# Fitting an antibody to a Microviridae nonstructural protein

The target, a nonstructural protein from unclassified Microviridae or possibly one domain of it: MIYKIYSIFDAKVEAYLAPIFLRSHGEAIRSFEGAALDEKSQFHRNAEDYTLFHLGEFDDSTALFQMEMIPVPLAKAHEVLARQASAA

The starting antibody Fv: VH: QVQLVQSGAEVKKPGSSVKVSCRASGGSFRNTVISWVRQAPGQGLEWMGGINPKYGIIHYAQKFQGRVTITADASTSTAYMELSSLRSEDTAVYYCARSKIIKGKGEPETLISMDYWGQGTLVTVSS VL: AIRMTQSPSSVSASVGDRVTITCRASQSIYSYLAWYQQKPGKAPKLLIYSADTLQSGVPSRFSGSGSGTDFTLTISSLQPEDFATYYCQQYLTNPWTFGPGTKVDIK

Predicted starting complex, target first:
């Protein structure tokens, strides 16, 4: 099985948060968008600082990683908020 | 001004190997991804793989896995692609291409697609 | 691998015509789509990246649109130097893949 590896970049700290493993980009994006829309979350309060990235893959049959040549951005929290604001 | 200069055309026999070089100038070699793309006569474009020299991360398209080796030498700003076990269907023009890594203020690095290309290297495989 | 298709495979058009080329990905590539122009005997030239961002030095008559699976390259007023083959390319996931190309001929 191939696991996909994701993280969120925090621009204030200039660092990626601890990575998580999910099955698809769609799952990762939905989870991140939900967090950005949650008014109690740091991704809502400081939305300009957070970007979701795909980092690479892990193959559980070999225990080997294949990382992206450079992390691939998938969503930005402030853009999620901007889309919801215009829909209201 | 970014420039990618490739090694010259080669004629090879089936079963042999070819190694094509790609020397970058006019930009930072460490702030880029170098890809290899081939084009058979009269046909479209086919990505073979790429390398990020800064981190030493290499990707190969699965079609070429086991036959292609991509390397880079930062001291000479040169990337290499070696294709082994050549067949007649490997006759093609082989391009190196750069993808620039850009970073906005306070933003993480991102990659734009292949914005500069070498002149191409014709590899002819014939008996 | 993500398959890329293009339509039409070729088009004959007059100088000044509006030319539209479409590209479809077999699964979502979000906005990780580039367009290239290639003239005979030359390396491809990047026109558009991120689906809609014009590369520096490319004439403003070129524009891109779309996201997800459906993308469009538009040449608003065809010029004689636009005679070429145009390729779309996804750069989301390994292997990066190109469309089969669209040949634009001047009538």
């Amino acid at each position: 099985m191939i696991y996909k590896i994701y993280s969120i970049f925090d621009a204030k700290v200039e660092a990626y948060l601890a990575p998580i493993f999910l099955r698809s980009h769609g799952e990762a994006i939905r989870s991140f968008e939900g967090a950005a829309l949650d008014e109690k979350s740091q991704f809502h309060r400081n939305a300009e600082d957070y970007t979701l990235f795909h980092l690479g893959e892990f193959d559980d049959s070999t225990a080997l990683f294949q990382m992206e040549m450079i992390p691939v951005p998938l969503a930005k929290a402030h853009e999620v908020l901007a889309r919801q604001a215009s829909a209201a | 001004q970014v420039q990618l200069v490739q090694s010259g055309a080669e004629v090879k026999k089936p079963g042999s190997s070819v190694k094509v070089s790609c020397r970058a100038s006019g930009g930072s070699f460490r702030n880029t991804v170098i890809s290899w793309v081939r084009q058979a006569p009269g046909q479209g474009l086919e990505w073979m793989g790429g390398i990020n020299p800064k981190y030493g991360i290499i990707h190969y398209a699965q079609k070429f896995q086991g036959r292609v080796t991509i390397t880079a030498d930062a001291s000479t700003s040169t990337a290499y692609m070696e294709l082994s076990s050549l067949r007649s269907e490997d006759t093609a023009v082989y391009y190196c291409a750069r993808s620039k890594i850009i970073k906005g203020k306070g933003e993480p690095e991102t990659l734009i697609s292949m914005d500069y290309w070498g002149q191409g290297t014709l590899v002819t495989v014939s008996s | 691998a993500i398959r890329m298709t293009q339509s039409p495979s070729s088009v004959s058009a007059s100088v000044g015509d509006r030319v539209t080329i479409t590209c479809r990905a077999s699964q979502s590539i979000y906005s990780y789509l580039a367009w290239y122009q290639q003239k005979p005997g030359k390396a491809p030239k990047l026109l558009i990246y991120s689906a809609d961002t014009l590369q520096s030095g490319v004439p403003s008559r070129f524009s891109g649109s779309g996201s997800g699976t459906d993308f469009t390259l538009t040449i608003s007023s065809l010029q004689p130097e636009d005679f070429a083959t145009y390729y779309c390319q996804q750069y989301l996931t390994n292997p990066w893949t190109f469309g089969p190309g669209t040949k634009v001929d001047i009538k």

Numbering is sequential along each chain. Antibody residues are marked VH or VL, and unmarked residues belong to the target. All structures and binding effects here are computed predictions, with no experimental measurement behind them.

The site centers on the target stretch from Gln66 to Pro73. Initially, CDR-H1 and CDR-H2 gather around Met69, while CDR-H3 meets Ile70, Phe9 and Phe53. VL lies against Val72, Pro73, His25 and Ile29.

## CDR-H2 and the light-chain loops

What happens with phenylalanine in place of both VH Tyr55 and VH His59? The variant scores far below the starting design. VH Tyr55 only grazes Met69, but VH His59 hydrogen-bonds to Gln66 and the Met67 backbone. Phenylalanine keeps the histidine's packing but can form neither bond, a likely contributor to the drop.

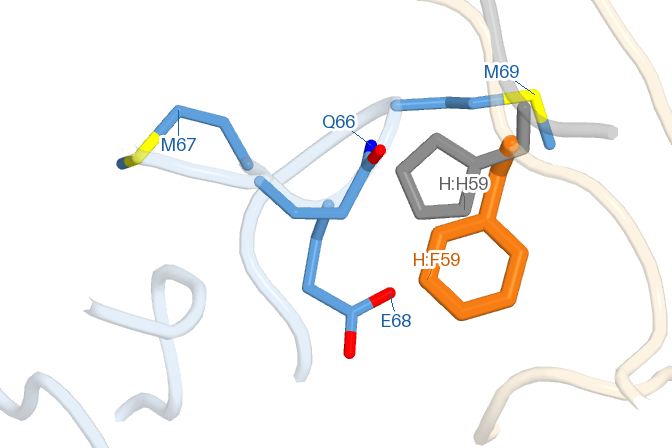
Phenylalanine (orange) in place of VH His59 (gray), with target residues Gln66 to Met69 in blue. Dashes in these pictures mark polar contacts in a single prediction; a bond that most other predictions lack is treated as absent in the text.

How about tryptophan in place of VL Tyr30, with phenylalanine in place of both VL Tyr32 and VL Leu92? This scores about level with the start and is not kept. VL Phe92 adds packing against Val72 and Leu74, but VL Phe32 loses a hydrogen bond to the Pro73 backbone and VL Trp30 leaves His25. Gains and losses may cancel.

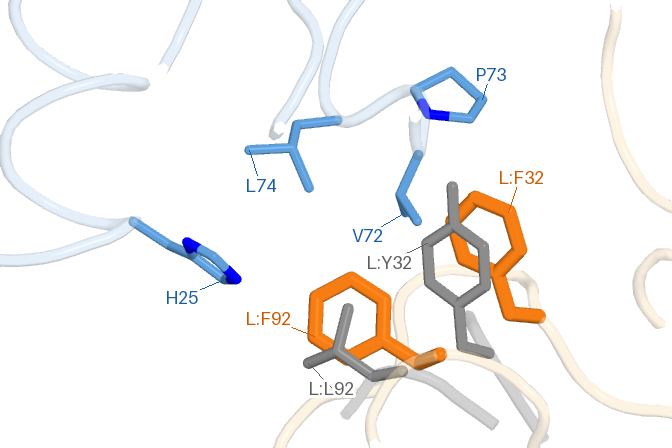
Phenylalanine in place of VL Leu92 and VL Tyr32, with His25, Val72, Pro73 and Leu74.

What of isoleucine in place of VH Val33, tyrosine in place of VL Leu92 and serine in place of VL Asn94? The variant outperforms the start in silico and becomes the best design so far. In CDR-H1, the longer VH Ile33 reaches Ile70 as well as Met69. In CDR-L3, VL Tyr92 trades His25 for Val72 and Pro73 and hydrogen-bonds to the Pro73 backbone, while VL position 94 still has no lasting contact.

Elsewhere, VL Tyr30 shifts from His25 and Ile29 to bond with the Leu74 backbone, and the VH Gly106 backbone bonds to Glu14. No single substitution can claim the credit.

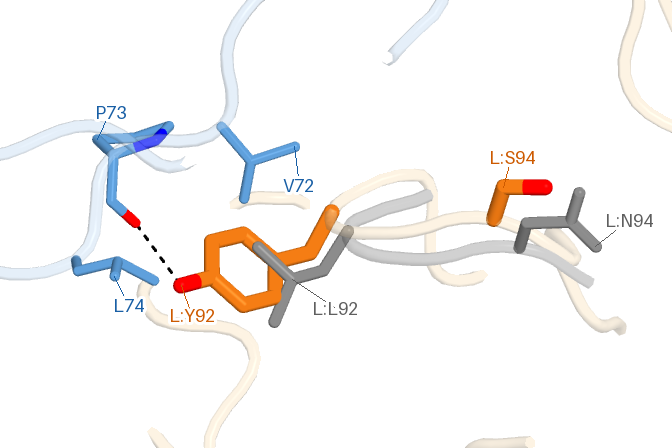
Tyrosine in place of VL Leu92 and serine in place of VL Asn94, with Val72 to Leu74 and the old binder overlaid on the new pose.

How does aspartate fare in place of VL Tyr92? It underperforms the best design so far in silico. The short, charged side chain only brushes Val72 and Pro73, and the backbone hydrogen bond disappears. This nonpolar patch appears to suit tyrosine's ring and reach.

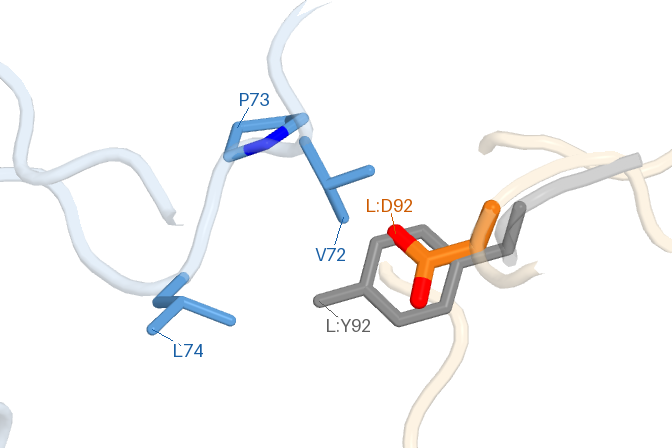
Aspartate in place of VL Tyr92, with Val72, Pro73 and Leu74.

## The heavy chain around Met69, Ile70 and Phe9

What follows from valine in place of VH His59 and methionine in place of VH Pro108? The pair is expected to hurt. VH Met108 preserves the packing against Phe9 and Phe53, whereas VH Val59 holds Met69 but gives up the bonds to Gln66 and Met67. Those losses may outweigh a new hydrogen bond from VL Ser94 to Glu68.

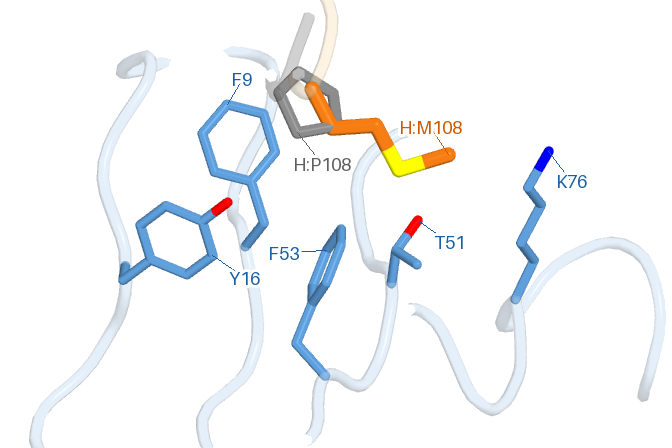
Methionine in place of VH Pro108, with Phe9, Tyr16 and Phe53.

And tryptophan in place of VH Ile33, with valine in place of VH Ile57? This variant is inferior by the score. VH Trp33 bonds to the Met69 backbone, but VH Asn52 stops doing so, and VH positions 33 and 101 both lose Ile70. The shorter VH Val57 also surrenders its packing along Met67 to Met69.

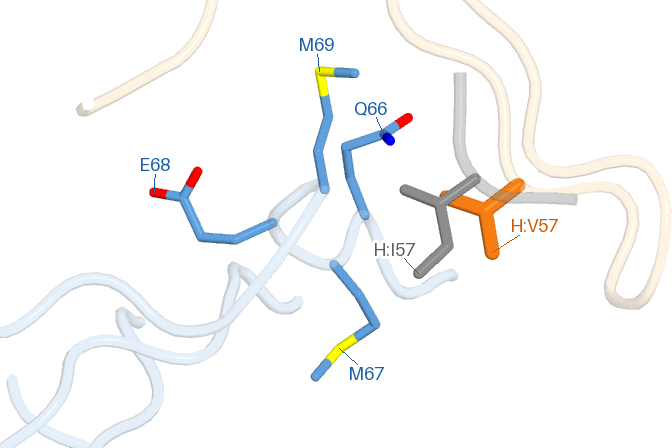
Valine in place of VH Ile57, with Gln66 to Met69.

Does phenylalanine in place of VH Glu107 make a difference? The score is essentially unchanged, so glutamate stays. In this design, either side chain at this CDR-H3 position merely skims Phe9.

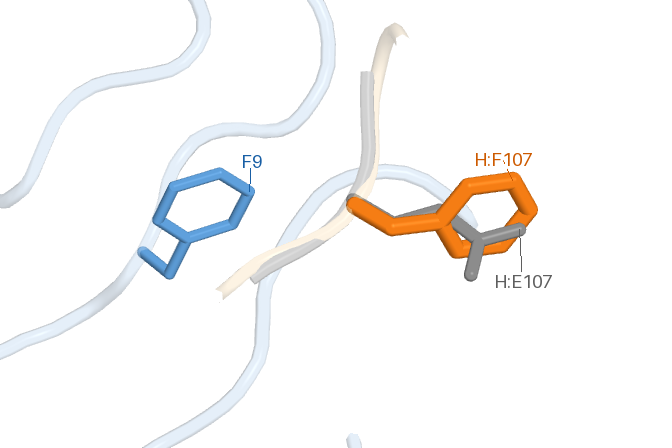
Phenylalanine in place of VH Glu107, with Phe9.

What about phenylalanine in place of VH Leu111? It scores below the best design so far. Both side chains rest against Ile70, so the contacts do not explain the difference.

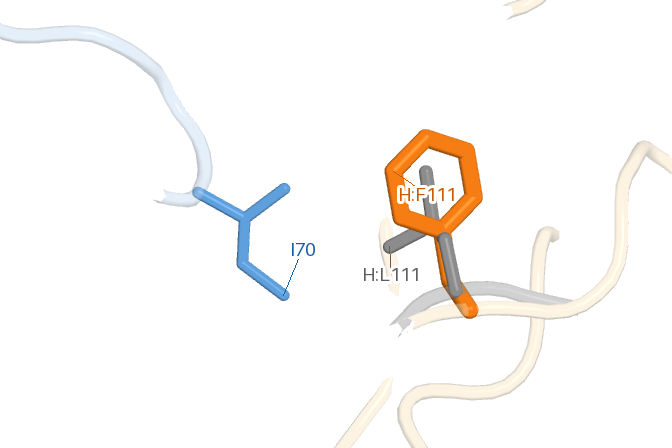
Phenylalanine in place of VH Leu111, with Ile70.

How do valine in place of VH Ile33, arginine in place of VH Gly106 and glutamine in place of VL Ser94 combine? Together they underperform in silico. VH Val33 falls short of Ile70, and VH Arg106 exchanges the backbone bond to Glu14 for contact with Ala11. New packing between VL Gln94 and Met69 apparently does not compensate.

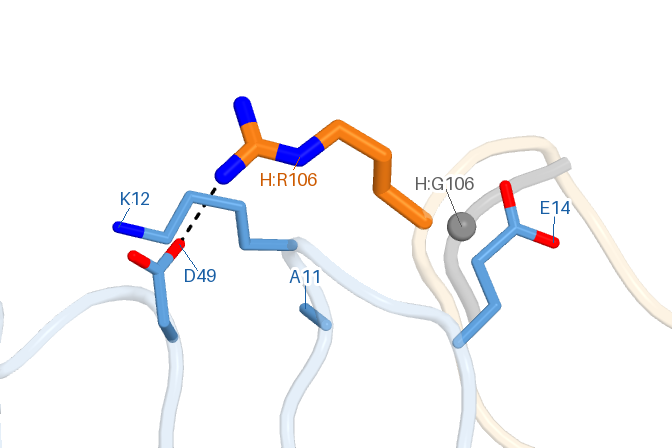
Arginine in place of VH Gly106, with Ala11, Lys12, Glu14 and Asp49.

## Both chains along Gln66 to Pro73

What comes of leucine in place of VH Gly50, valine in place of VH Ile58 and serine in place of VL Tyr92? The variant scores far below the best design so far. Its complex cannot be modelled reliably, leaving the new contacts unknown. Leucine might crowd the space beside Met69, and serine lacks the ring that covers Val72 and Pro73, but both explanations are conjecture.

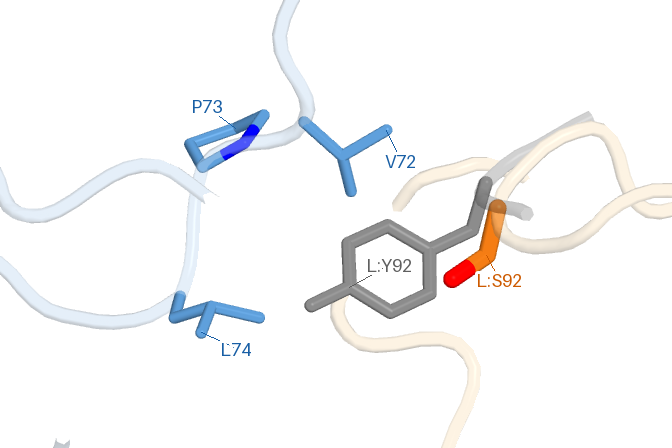
Serine in place of VL Tyr92, with Val72, Pro73 and Leu74.

What is the effect of phenylalanine in place of VH Ile33 and isoleucine in place of VL Tyr92? They are expected to hurt greatly. VH Phe33 loses Ile70, and the bond from VH Asn52 to Met69 vanishes, as it does with tryptophan here. VH Ile57 also slips off Glu68 and Met69, suggesting that a bulky ring disturbs CDR-H2. VL Ile92 retains only its packing against Pro73.

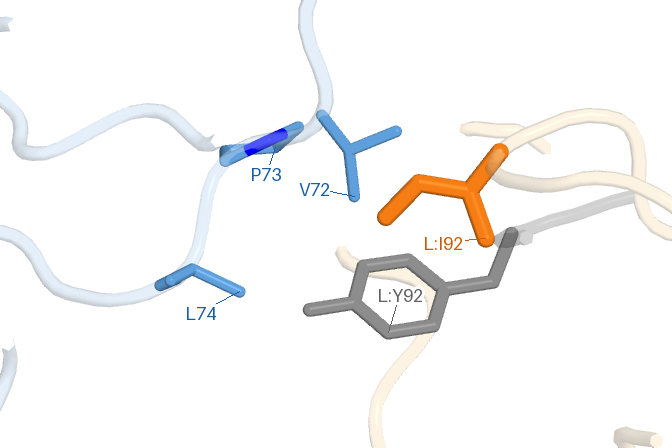
Isoleucine in place of VL Tyr92, with Val72, Pro73 and Leu74.

Where does asparagine in place of VH His59 land? It scores on a par with the best design so far, which keeps histidine. Asparagine loses the Gln66 bond but preserves Met69 packing and the Met67 backbone bond, while VL Thr93 gains a bond to Glu68. Since the phenylalanine and valine variants lose both histidine bonds, the one to Met67 may matter more, though those variants carry other substitutions.

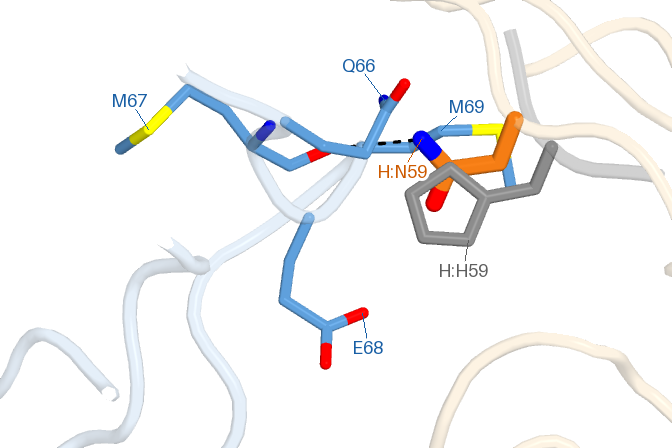
Asparagine in place of VH His59, with Gln66 to Met69.

## CDR-H3 and the surrounding loops

What does tyrosine do in place of VH Glu109? It is superior by the score and is carried forward. Glutamate lies against Ile70 alone, whereas tyrosine also covers Pro71 and hydrogen-bonds to its backbone. A ring with a polar tip plausibly suits this hydrophobic loop better than a charge does.

Nearby, VH Glu107 gains a salt bridge with Lys76 and VH Pro108 reaches Tyr16. VH Gly106 releases Glu14, and VH Leu111 leaves Ile70.

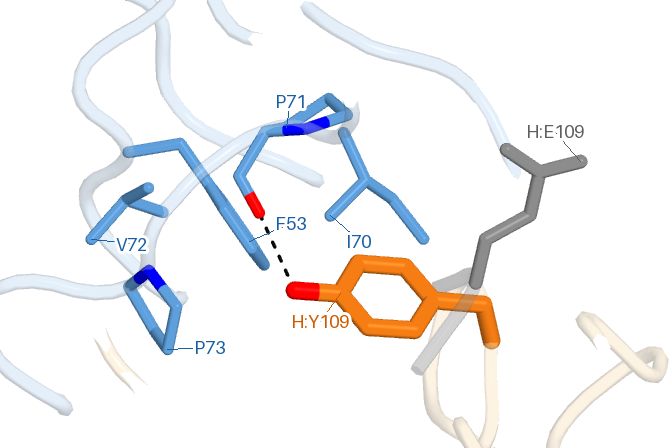
Tyrosine in place of VH Glu109, with Phe53 and Ile70 to Pro73.

Does alanine in place of VH Gly106 change anything? The variant scores much the same and is set aside. Both residues make only glancing contact with Phe9 and Ala11. A salt bridge between VH Lys103 and Glu14 is lost at no evident cost.

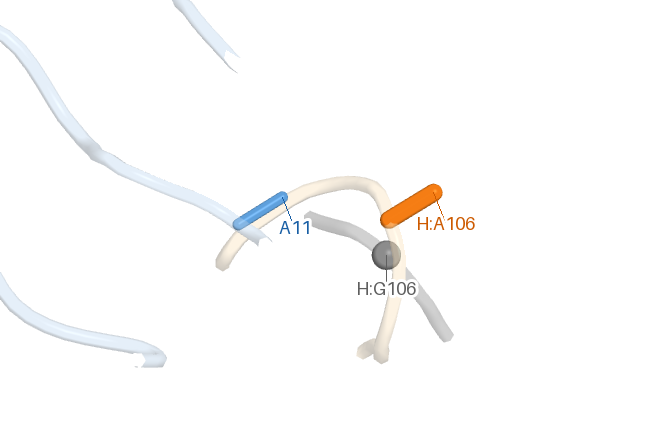
Alanine in place of VH Gly106, with Ala11.

What happens with phenylalanine in place of both VH Glu107 and VL Tyr30? This variant scores above the best design so far and replaces it. VH Phe107 trades the salt bridge for packing against Phe53, Pro73 and Lys76. VL Phe30 loses the Leu74 backbone bond and hardly meets the target.

The same VH substitution is neutral in the earlier design, so VH Tyr109 may position the loop where the ring finds a surface to cover. The VL substitution could also contribute.

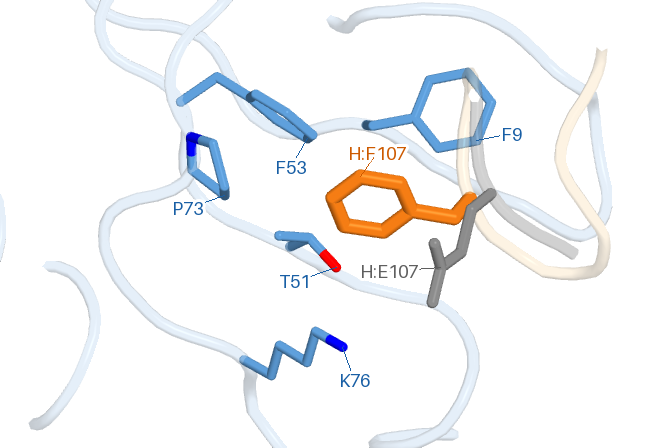
Phenylalanine in place of VH Glu107, with Phe53, Pro73 and Lys76.

How about arginine in place of VH Pro108 and phenylalanine in place of VL Tyr92? The pair underperforms by a wide margin in silico. Arginine leaves the rings of Phe9 and Tyr16 and brings its positive charge close to Lys76, where repulsion is likely. VL Phe92 has no hydroxyl for the Pro73 backbone, and VH Tyr109 loses its bond to Pro71 too.

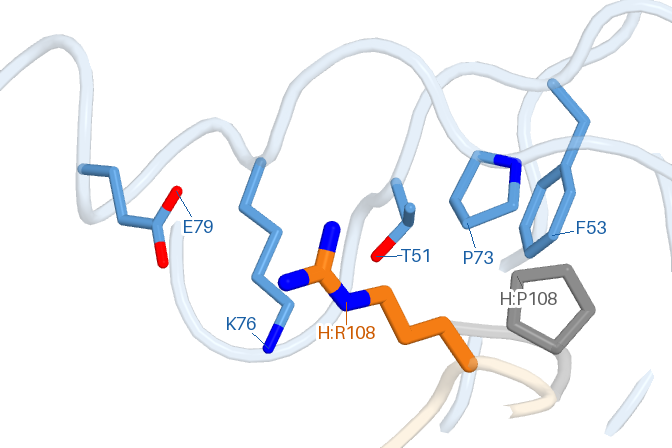
Arginine in place of VH Pro108, with Thr51, Phe53 and Lys76 and the old binder overlaid on the new pose.

What results from alanine in place of VH Tyr109 and leucine in place of VL Phe30? The variant is inferior by the score. Alanine forfeits the packing against Ile70 and Pro71 along with the backbone bond, and VH Phe107 loses Lys76. VL position 30 is peripheral either way, making the missing tyrosine the likelier cause.

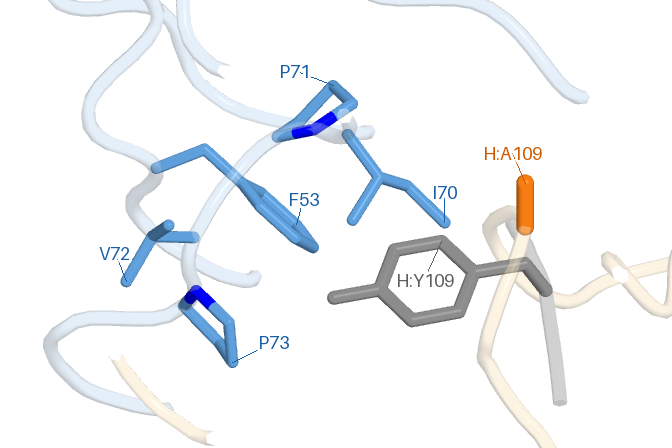
Alanine in place of VH Tyr109, with Phe53 and Ile70 to Pro73.

How do leucine in place of VH Ile51, arginine in place of VH Ile57 and histidine in place of VH Lys103 fare? They score far below the best design so far. VH position 51 still only grazes Met69, VH Arg57 keeps the packing along Met67 to Met69, and VH His103 loses the Glu14 salt bridge. That bridge also disappears in the neutral VH Ala106 variant, so the contacts leave the size of this drop unexplained.

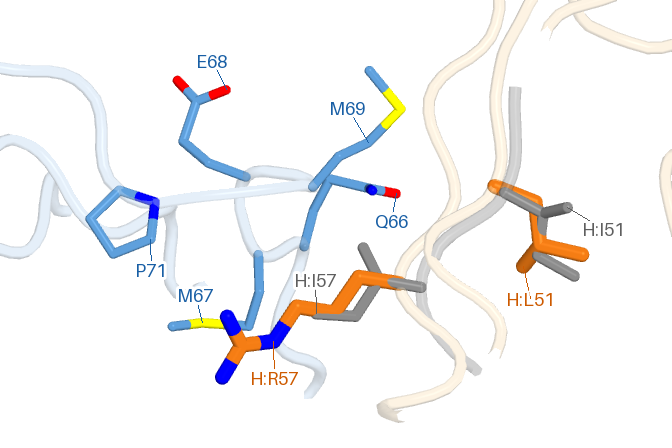
Arginine in place of VH Ile57 and leucine in place of VH Ile51, with Gln66 to Met69 and Pro71.

## The whole interface

The best design overall: VH: QVQLVQSGAEVKKPGSSVKVSCRASGGSFRNTIISWVRQAPGQGLEWMGGINPKYGIIHYAQKFQGRVTITADASTSTAYMELSSLRSEDTAVYYCARSKIIKGKGFPYTLISMDYWGQGTLVTVSS VL: AIRMTQSPSSVSASVGDRVTITCRASQSIFSYLAWYQQKPGKAPKLLIYSADTLQSGVPSRFSGSGSGTDFTLTISSLQPEDFATYYCQQYYTSPWTFGPGTKVDIK

It carries the substituted residues VH Ile33, VH Phe107, VH Tyr109, VL Phe30, VL Tyr92 and VL Ser94. It scores far above the start, and its interface is predicted with confidence.

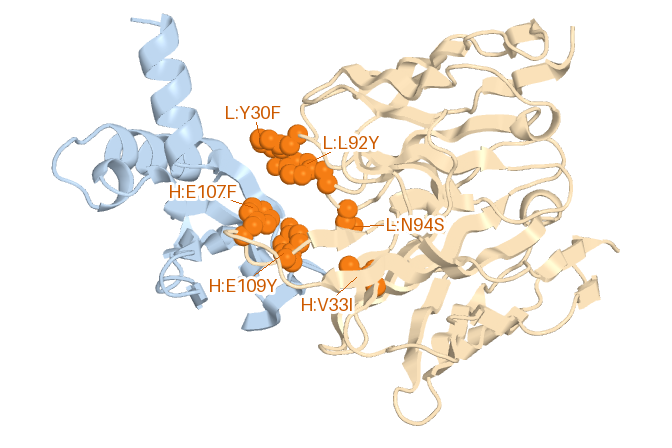
The final complex, with the target pale blue, the binder pale orange and the side chains that differ from the start as orange spheres.

The predictions favor a binder that covers the hydrophobic stretch from Met69 to Pro73 while hydrogen-bonding to the target's backbone. Around Met69 and Ile70, that means aliphatic side chains such as VH Ile33, VH Ile57 and VH Ile101, supported by VH Trp47 and VL Trp96. VH Asn52 and a histidine or asparagine at VH position 59 supply polar partners for the backbone, and the VH Ile58 main chain bonds to Gln66.

Further along, the predictions favor tyrosine at VH position 109 and VL position 92, each lying against a target proline and bonding to its backbone. VH Pro108 suits the aromatic patch of Phe9, Tyr16 and Phe53, and VH Phe107 extends the coverage when VH Tyr109 is present.

They disfavor aspartate at VL position 92 and phenylalanine at VH position 111, each tested alone. Combined substitutions suggest also avoiding aromatic bulk at VH position 33, nonpolar residues at VH position 59, a very small residue at VH position 109, and positive charge beside the target's Lys76.